# Antibody design against a DUF2283 domain-containing protein

The target is a DUF2283 domain-containing protein from *Faecalibaculum rodentium*.

Target sequence (residues cited without a prefix): MLSIKNPKIDYDSTYDVLYVRLNDSTNVYGDEEPDNLVFFRDLDTDEFVGITIMDYLHMLKTGDSRLSSVPANIDLSAINKSLNLRA

Starting Fv (heavy chain H: and light chain L:, each numbered sequentially): VH: EVQLVESGGGVVQPGGSLRLSCVASGFPKDIPLINWVRQAPGKGLEWVAFVRSSGNKKYYAESVRGRFTISRDDSKNTVFLQMDSLRPEDTAIYYCAKFTYFWSGVRMSWLFDHWGQGTLVTVSS VL: QSALTQPASVSGSPGQSITISCTGTTSAIGRGNFLSWYQQHPGKAPKAIIFDVSNRLSGISNRFSGSKFGNTASLTISGLQAEDEADYYCAATSFRRKTLFGGGTKVTVL

Folding the sequences together gives this model.
């Protein structure tokens, strides 16, 4: 079993994409559901290992309900503060 | 080590059917992220179909939608491509290929990292 | 869907550098680093050589390099050698796991 002690975040302001990586798992798969949210999981364990959110700031500002699908272990409020992003 | 072996190619008349198999070895219990990619003689690569390891999501190129069906049998570590209503333009070498996601720092990357040697399908009258 | 456009052929003499372009839309190429390159020798299956625009796979010569500017990705082969004679494909995969290949570029070593 792989684990990360320090999850990592990257925001691409050019294309409005938020990248979140939760651990060191290297054998992963992705599912985009709902649209714009790609959930990554470990192929062997199905453990949630990361998410990519397209049109992130746009969705934040419009209150897009798809953001409610983001798992609770990803604190979007904390991420927005650290990246100086405003709804 | 991951190995992919295609079979089931042959010669068939227009309107006929063929069933291709891709046998995978070196995987754990599930067959992850297998794609069919074809190459017409003297032409480039064309992605055809994809099924994820759980088998619950399947994707098709528009050129084959409604005629081809991808499926998997995990007990045999095999992915299938059922090809119906075949046309001359379906003539190609059909490869199965492993699609792999991997991290590039924080961002996700992907590529086809393993390919079989291909099986030839010829559709002619 | 957007096609990825590559030149049909590129040629060079041994020792020269050549560049293969791959042009698409913002959604296909411009966004992020979701682009890879494949080499295919005659009669063989394709082999991945570059992923994430510019990263070489293990065992791939540093004579191969990749880059991107806007909606155009480029594969450059420096110090061209006879074994580089092959077809080269770019590929971009959407998050929905549909993949677009370029039309392929035949590299000829004169």
């Amino acid at each position: 079993m792989l684990s990360i002690k320090n999850p990592k975040i990257d925001y691409d302001s050019t294309y409005d994409v938020l990248y979140v990586r939760l651990n060191d798992s290297t054998n992963v798969y992705g599912d985009e559901e709902p649209d714009n949210l790609v959930f990554f999981r470990d192929l062997d364990t199905d453990e949630f290992v990361g998410i990519t959110i397209m049109d992130y700031l746009h969705m934040l500002k419009t209150g897009d309900s798809r953001l409610s699908s983001v798992p609770a272990n990803i604190d979007l409020s904390a991420i927005n503060k650290s990246l100086n992003l405003r709804a | 080590e991951v190995q992919l072996v295609e079979s089931g190619g042959g010669v068939v008349q227009p309107g006929g059917s063929l069933r291709l198999s891709c046998v995978a070895s070196g995987f754990p219990k599930d067959i992850p992220l297998i794609n069919w990619v074809r190459q017409a003689p003297g032409k480039g690569l064309e992605w055809v179909a994809f099924v994820r390891s759980s088998g619950n999501k399947k994707y098709y190129a528009e050129s084959v939608r409604g005629r081809f069906t991808i499926s998997r049998d995990d007990s045999k570590n095999t992915v299938f491509l059922q090809m119906d209503s075949l046309r001359p333009e379906d003539t190609a070498i059909y490869y199965c290929a492993k699609f792999t996601y991997f991290w590039s720092g924080v961002r996700m990357s992907w590529l086809f990292d393993h390919w079989g040697q291909g099986t030839l399908v010829t559709v002619s009258s | 869907q957007s096609a990825l456009t590559q030149p049909a052929s590129v040629s060079g003499s041994p020792g020269q550098s050549i560049t293969i372009s791959c042009t698409g839309t913002t959604s296909a190429i411009g966004r992020g680093n979701f682009l890879s390159w494949y080499q295919q020798h005659p009669g063989k299956a394709p082999k991945a050589i570059i992923f994430d625009v510019s990263n070489r796979l293990s065992g791939i010569s540093n004579r191969f390099s990749g880059s991107k500017f806007g909606n155009t990705a480029s594969l450059t082969i420096s110090g061209l050698q006879a074994e580089d004679e092959a077809d080269y494909y770019c590929a971009a995969t959407s998050f929905r796991r549909k993949t677009l290949f370029g039309g392929g570029t035949k590299v000829t070593v004169l």

Every structure and every effect on binding described here comes from computation, not experiment.

## Round 1

The first swaps are H:S53->A/H:G105->I/L:G30->V. In the starting design, H:S53 has no stable contact, while the backbones of H:G105 and L:G30 hydrogen-bond to R21 and Y15, respectively. Predicted affinity falls, so the start remains the reference, the best design so far. H:I105 keeps its bond, but L:V30 leaves Y15, H:W103 loses its bond to S25, and H:V106 loses I9 and Y19. A branched side chain replacing glycine may distort CDR-H3.

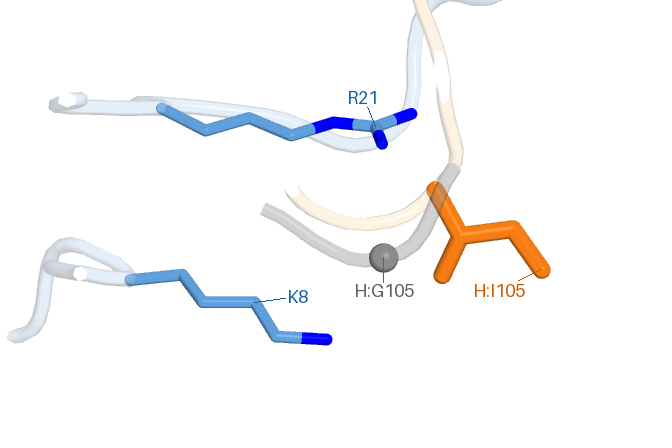
H:G105->I with target K8 and R21, showing the old side chain in gray, the new in orange and target residues in blue. Dashes in these pictures mark polar contacts in a single prediction; a bond that most other predictions lack is treated as absent in the text.

## Round 2

In H:R52->K/H:Y101->E/H:R107->K/L:R96->F, two firm contacts change: H:Y101 lies against Y29, G30 and F40, and H:R107 meets Y19 and forms salt bridges with D10 and D12. H:R52 is unengaged, and L:R96 grazes E32. The calculation strongly disfavors the set and yields no reliable binding mode. Placing a carboxylate against a largely nonpolar patch is a plausible cause.

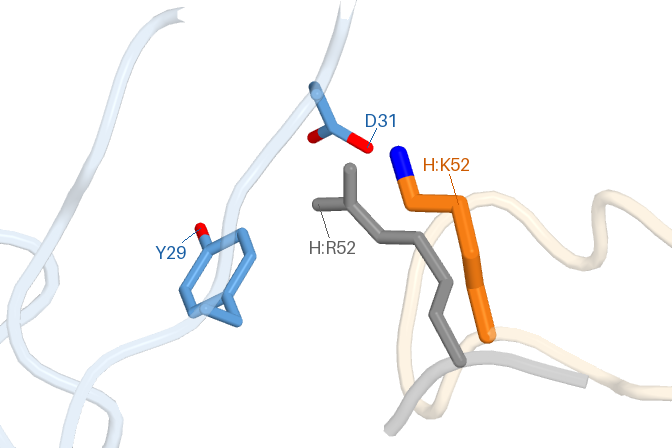
H:R52->K, overlaid on the earlier pose, with target Y29 and D31.

## Round 3

H:R52->F/H:G105->N/H:R107->S changes the unengaged H:R52, the glycine bonded to R21 and the arginine paired with D10 and D12. The combination is computed to be unfavorable. The binder shifts, bringing H:F52 against D35. H:N105 and H:S107 bond to R21 through their backbones, but the salt bridges vanish and H:V106 releases K8, I9 and D10. The arginine probably helps fasten CDR-H3 to this strand.

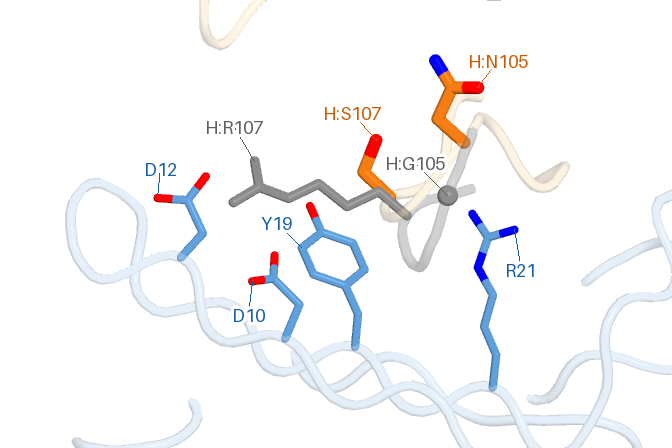
H:R107->S/H:G105->N with target D10, D12, Y19 and R21.

## Round 4

None of the residues replaced in H:P32->Y/H:N56->S/H:F99->R/L:N33->E holds a stable target contact. Predicted affinity rises, and this variant becomes the reference. The new side chains also lack stable contacts, although L:F95 now reaches F40. The benefit may come indirectly from loop positioning and cannot be assigned to one swap.

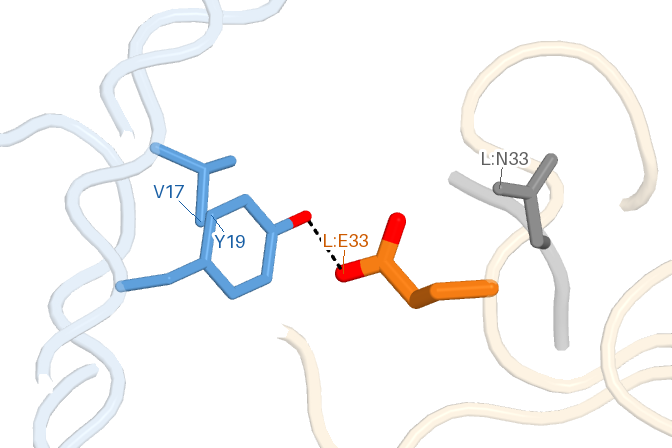
L:N33->E with target V17 and Y19.

## Round 5

Next comes H:K29->F/H:L33->G/L:G30->E. In the reference, H:K29 rests against L43 and pairs with D46, H:L33 meets Y29, and L:G30 brushes Y15. The calculation disfavors the variant. All three positions disengage and the binder moves, separating H:Y101 from V28 and L:F95 from F40. A new salt bridge between H:R99 and E32 apparently does not make up for these losses.

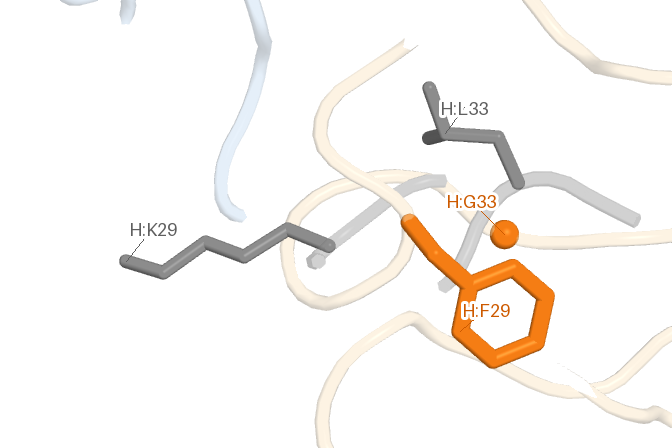
H:K29->F/H:L33->G, with the old binder overlaid on the new pose and no target residue near enough to draw.

## Round 6

H:M108->Y/L:G30->M replaces a methionine lying against V28 and F40 and the glycine that skims Y15. Predicted affinity falls sharply. L:M30 still only skims Y15, whereas H:Y108 trades V28 for Y19 and T52 while keeping F40. L:F95 loses F40, suggesting that the rigid ring crowds a space that flexible methionine fits.

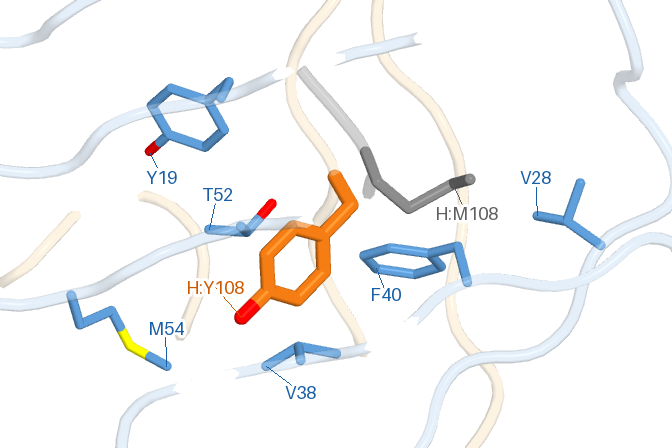
H:M108->Y with target Y19, V28, F40 and T52.

## Round 7

The swaps are H:L33->V/H:S54->G/H:V106->I/L:R31->F. Beforehand, H:L33 contacts Y29, H:S54 grazes D31, H:V106 covers K8, I9, D10 and Y19, and L:R31 meets Y15. The set is computed to be unfavorable. L:F31 retains Y15, but H:V33 and H:G54 disengage and H:I106 keeps only K8 and D10. In the shifted pose, H:Y101 loses V28 and Y29 and H:W103 loses S25, so the cost seems spread across the interface.

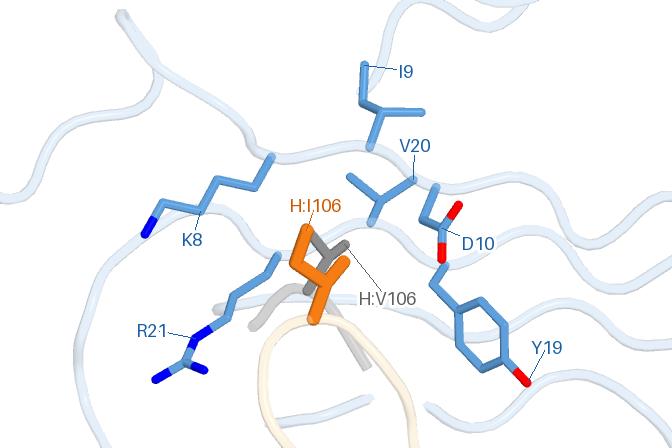
H:V106->I with target K8, I9, D10 and Y19.

## Round 8

H:S54->D/H:Y101->K/L:F95->E puts charges at three positions. H:S54 lightly touches D31, H:Y101 covers V28, Y29 and G30, and L:F95 sits against V38 and F40. The variant is heavily disfavored by the calculation, and its placement on the target is uncertain. Exchanging both aromatic rings for charges probably removes hydrophobic burial, and H:D54 might also repel D31.

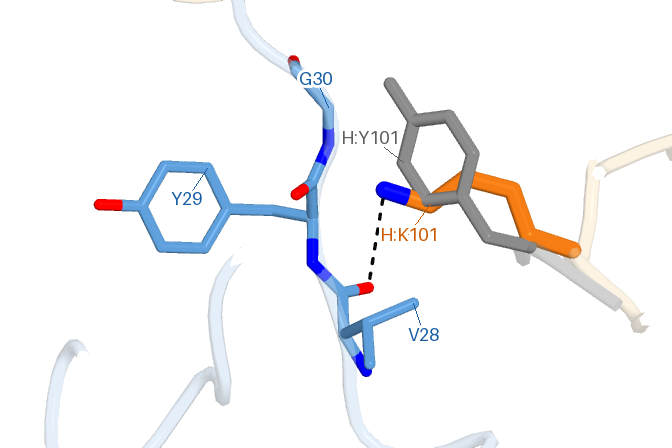
H:Y101->K with target V28, Y29 and G30.

## Round 9

H:Y101->D/H:W103->R alters the tyrosine over V28, Y29 and G30, along with a tryptophan that contacts R21 and V49 and hydrogen-bonds to the S25 backbone. Predicted affinity falls steeply, with no dependable model of the complex. H:R103 could repel R21. Moreover, every charge tried at H:101 has accompanied this outcome, which suggests that the site needs an uncharged side chain.

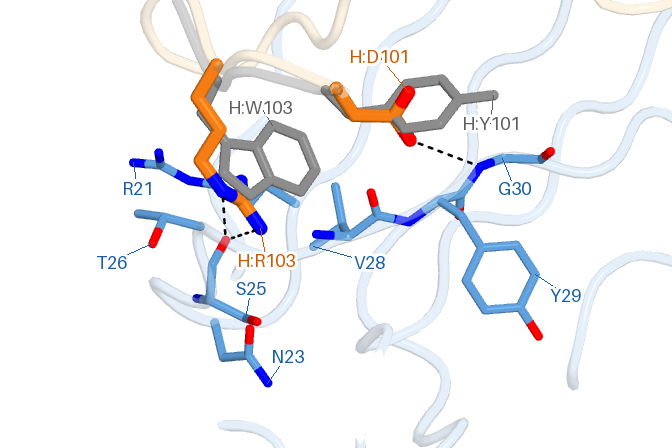
H:W103->R/H:Y101->D with target R21, S25, V28, Y29 and G30.

## Round 10

In H:L33->G/H:F112->I/L:R31->K/L:V53->A, only H:L33 and L:R31 start with contacts, to Y29 and Y15 respectively. Predicted affinity is essentially unchanged, and the reference is retained. H:G33 disengages, while L:K31 keeps Y15 and adds a backbone hydrogen bond to it. As the binder shifts, H:Y101 loses V28 and Y29, but H:K29 gains Y29 and H:R52 gains D35. These changes may offset each other, so the leucine does not appear indispensable.

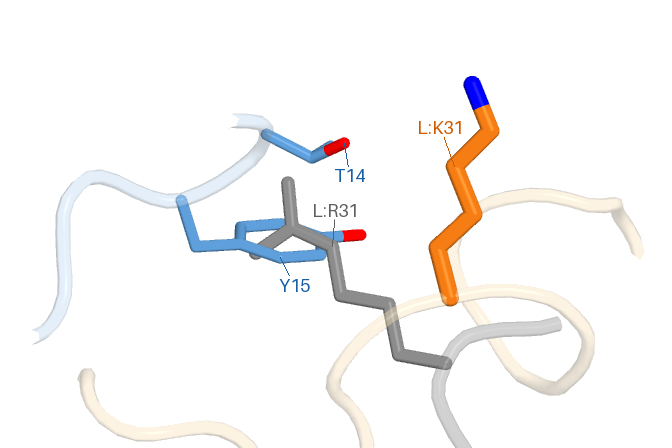
L:R31->K with target T14 and Y15, the old binder overlaid on the new pose.

## Round 11

H:D30->S/L:R97->K changes an aspartate that brushes L43 and an arginine without a stable partner. The calculation favors the pair, which is carried into the new reference. Neither new residue holds a contact, though L:F95 gains M54. Removing a negative charge near the acidic loop bearing D44 and D46 could help, but the contacts do not establish a cause.

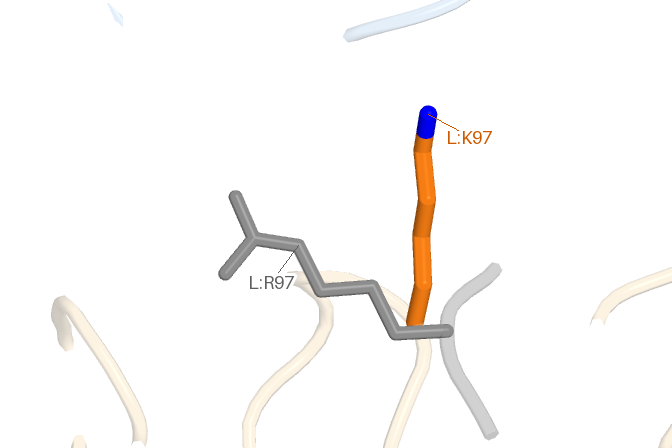
L:R97->K, with no target residue near enough to draw.

## Round 12

The next set is H:S53->T/H:K57->Q/L:G30->Q. At this stage H:S53 hydrogen-bonds to D31, H:K57 forms a salt bridge with D35, and L:G30 grazes Y15. Predicted affinity falls. H:T53 touches D31 without the hydrogen bond, and H:Q57 and L:Q30 only skim D35 and Y15. Weaker polar pairing between CDR-H2 and this acidic stretch is the likely explanation.

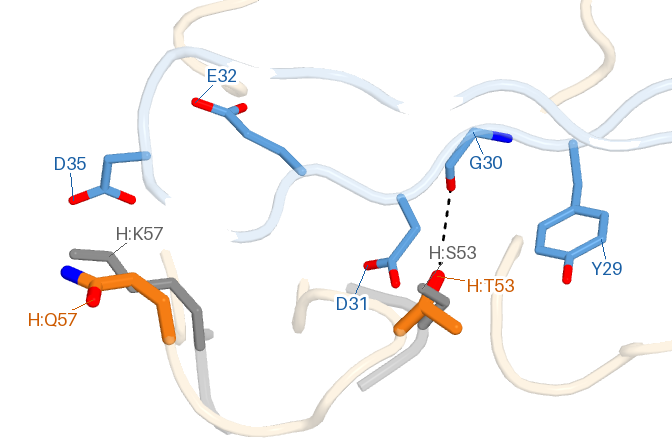
H:S53->T/H:K57->Q with target D31, E32 and D35.

## Round 13

H:L33->I/H:M108->L exchanges hydrophobic residues: H:L33 lightly touches Y29 and L43, and H:M108 contacts V28 and F40. These swaps are computed to be highly unfavorable. H:I33 merely grazes G30, H:L108 keeps F40 but trades V28 for Y19, and H:Y101 also loses V28. Tyrosine at H:108 made the same trade, suggesting that shape matters here beyond hydrophobicity.

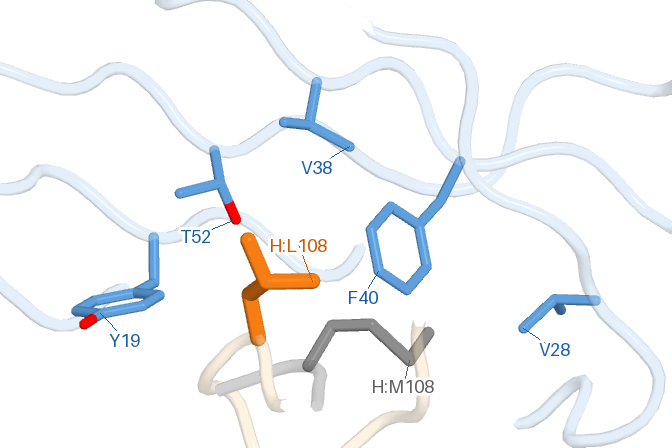
H:M108->L with target Y19, V28 and F40.

## Round 14

H:L33->T/H:F50->L/H:S53->H/H:R107->E includes a charge reversal at the arginine that pairs with D10 and D12 and contacts Y19. H:L33 brushes Y29 and L43, H:F50 is unengaged, and H:S53 bonds to D31. The calculation disfavors the set. H:H53 preserves the bond and H:T33 disengages. H:E107 keeps Y19 but faces both aspartates, so repulsion probably contributes, as may H:Y101 losing V28 and Y29.

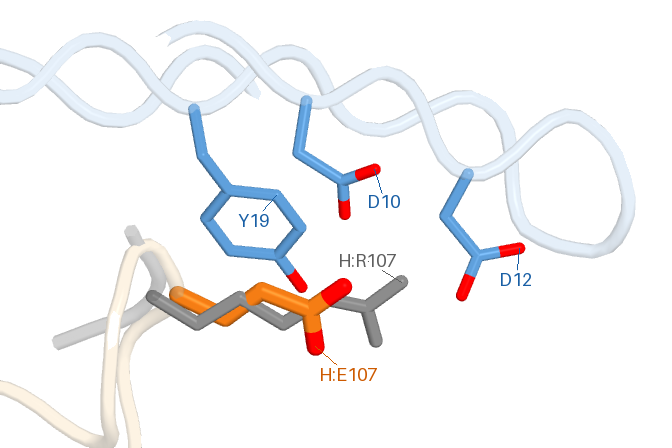
H:R107->E with target D10, D12 and Y19.

## Round 15

H:Y32->D/H:G105->E replaces a tyrosine that skims Y29 and the glycine whose backbone bonds to R21. A large fall in predicted affinity follows. H:E105 keeps that bond but forms no salt bridge with R21, H:D32 has no stable contact, and H:S53 loses its bond to D31. These modest changes do not fully explain the result, though added negative charge may suit this acidic target poorly.

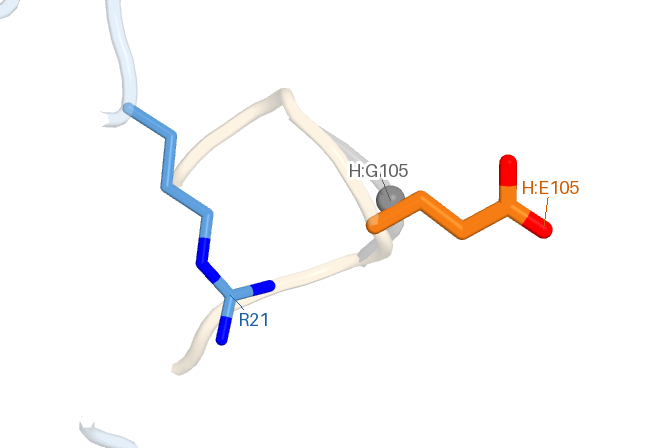
H:G105->E with target R21.

## Round 16

H:I31->V/H:F102->L/L:I29->F involves three hydrophobic residues with no stable target contacts. The set is computed to be favorable and becomes the reference. Of the new residues, only L:F29 reaches the target, grazing Y15. Elsewhere, H:P28 gains L43 and H:S53 bonds to the G30 backbone, so the swaps may act by adjusting how the loops sit.

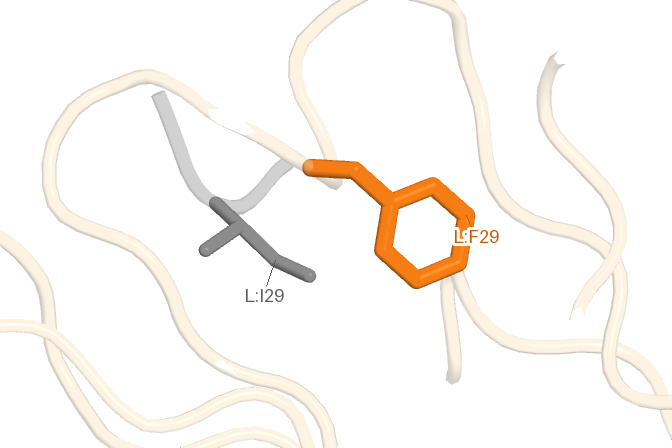
L:I29->F, with the old binder overlaid on the new pose and no target residue near enough to draw.

## Round 17

The swaps are H:F50->Y/H:W103->F/H:M108->D/L:F95->W. H:F50 brushes E32, H:W103 contacts R21 and bonds to S25, H:M108 meets V28 and F40, and L:F95 meets V38 and F40. Predicted affinity hardly moves, and the reference stands. H:F103 loses the S25 bond but spans R21, T26, V28 and F40. H:D108 keeps F40 and hydrogen-bonds to T52, L:W95 moves to M54 and D55, and H:Y50 disengages. The phenylalanine may compensate for methionine by taking over V28.

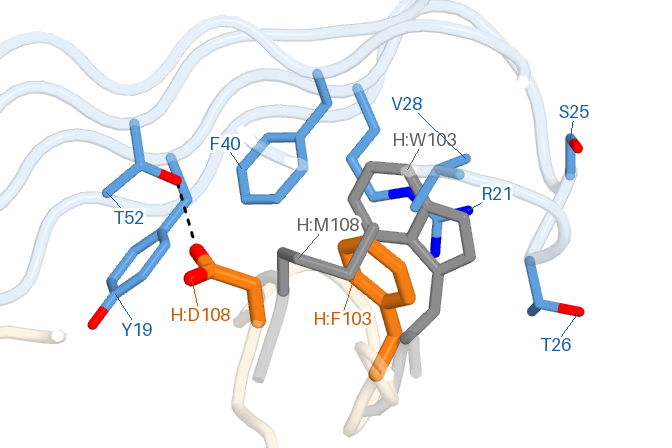
H:W103->F/H:M108->D with target R21, T26, V28, F40 and T52.

## Round 18

In H:P28->Q/H:R52->L/H:Y101->M/H:V106->I, all four original residues are engaged. H:P28 contacts L43, and H:R52 pairs with E32, E33 and D35. H:Y101 covers V28, Y29, G30 and F40, and H:V106 covers K8, I9, D10 and Y19. The calculation is about neutral, leaving the reference in place. H:I106 keeps the valine's contacts and H:M101 retains V28 and Y29, while H:Q28 only skims L43 and D44. H:L52 touches D31 and loses the salt bridges, perhaps offset by H:S54 bonding to E33 and H:R99 pairing with D31.

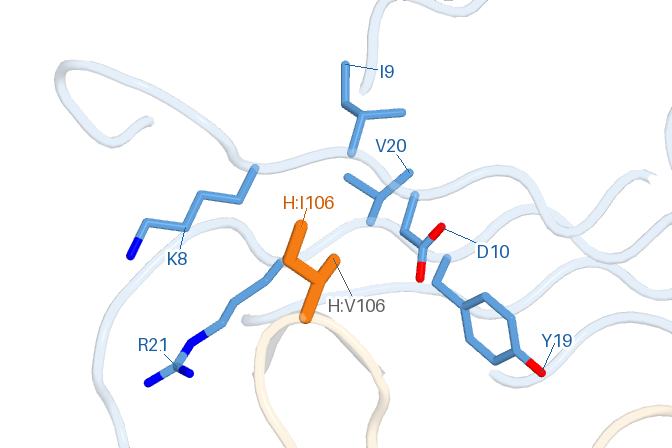
H:V106->I with target K8, I9, D10 and Y19.

## The final design

The best design combines the swaps of rounds 4, 11 and 16. Its predicted affinity is far above that of the start, and its interface is modelled with confidence.

Final sequence: VH: EVQLVESGGGVVQPGGSLRLSCVASGFPKSVYLINWVRQAPGKGLEWVAFVRSSGSKKYYAESVRGRFTISRDDSKNTVFLQMDSLRPEDTAIYYCAKRTYLWSGVRMSWLFDHWGQGTLVTVSS VL: QSALTQPASVSGSPGQSITISCTGTTSAFGRGEFLSWYQQHPGKAPKAIIFDVSNRLSGISNRFSGSKFGNTASLTISGLQAEDEADYYCAATSFRKKTLFGGGTKVTVL

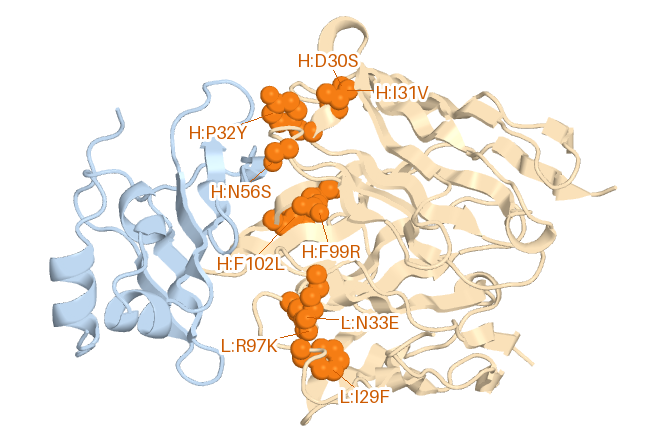
The final complex, with the target in pale blue, the binder in pale orange and side chains differing from the start as orange spheres.

## What the target asks of a binder

The predictions favor a preserved CDR-H3 core with adjustments around it: every improvement came from changing residues with little or no target contact. Because swaps came in groups, the preferences at single positions remain inferences.

The surface formed by V28, Y29, G30, V38 and F40 suits hydrophobic partners, namely H:Y101, H:M108 and L:F95. Methionine at H:101 and tryptophan at L:95 are tolerated in combination. An aromatic H:103 lies against R21, glycine at H:105 bonds to it through the backbone, and a branched hydrophobic H:106 covers K8 to D10 and Y19.

The acidic surroundings favor positive partners: H:R107 for D10 and D12, H:K29 for D46, H:K57 for D35, H:R99 for E32, and L:R96 for D55. H:R52 also pairs with E32, E33 and D35, although it appears replaceable. Serines at H:53 and H:56 supply hydrogen bonds, and L:R31 rests against Y15.

The calculations argue against charge at H:101, replacing H:R107, and adding side chains at H:105 or L:30, all of which occur only in disfavored variants. Tyrosine and leucine at H:108 also appear best avoided, while aspartate there is tolerated in a variant where H:F103 covers V28.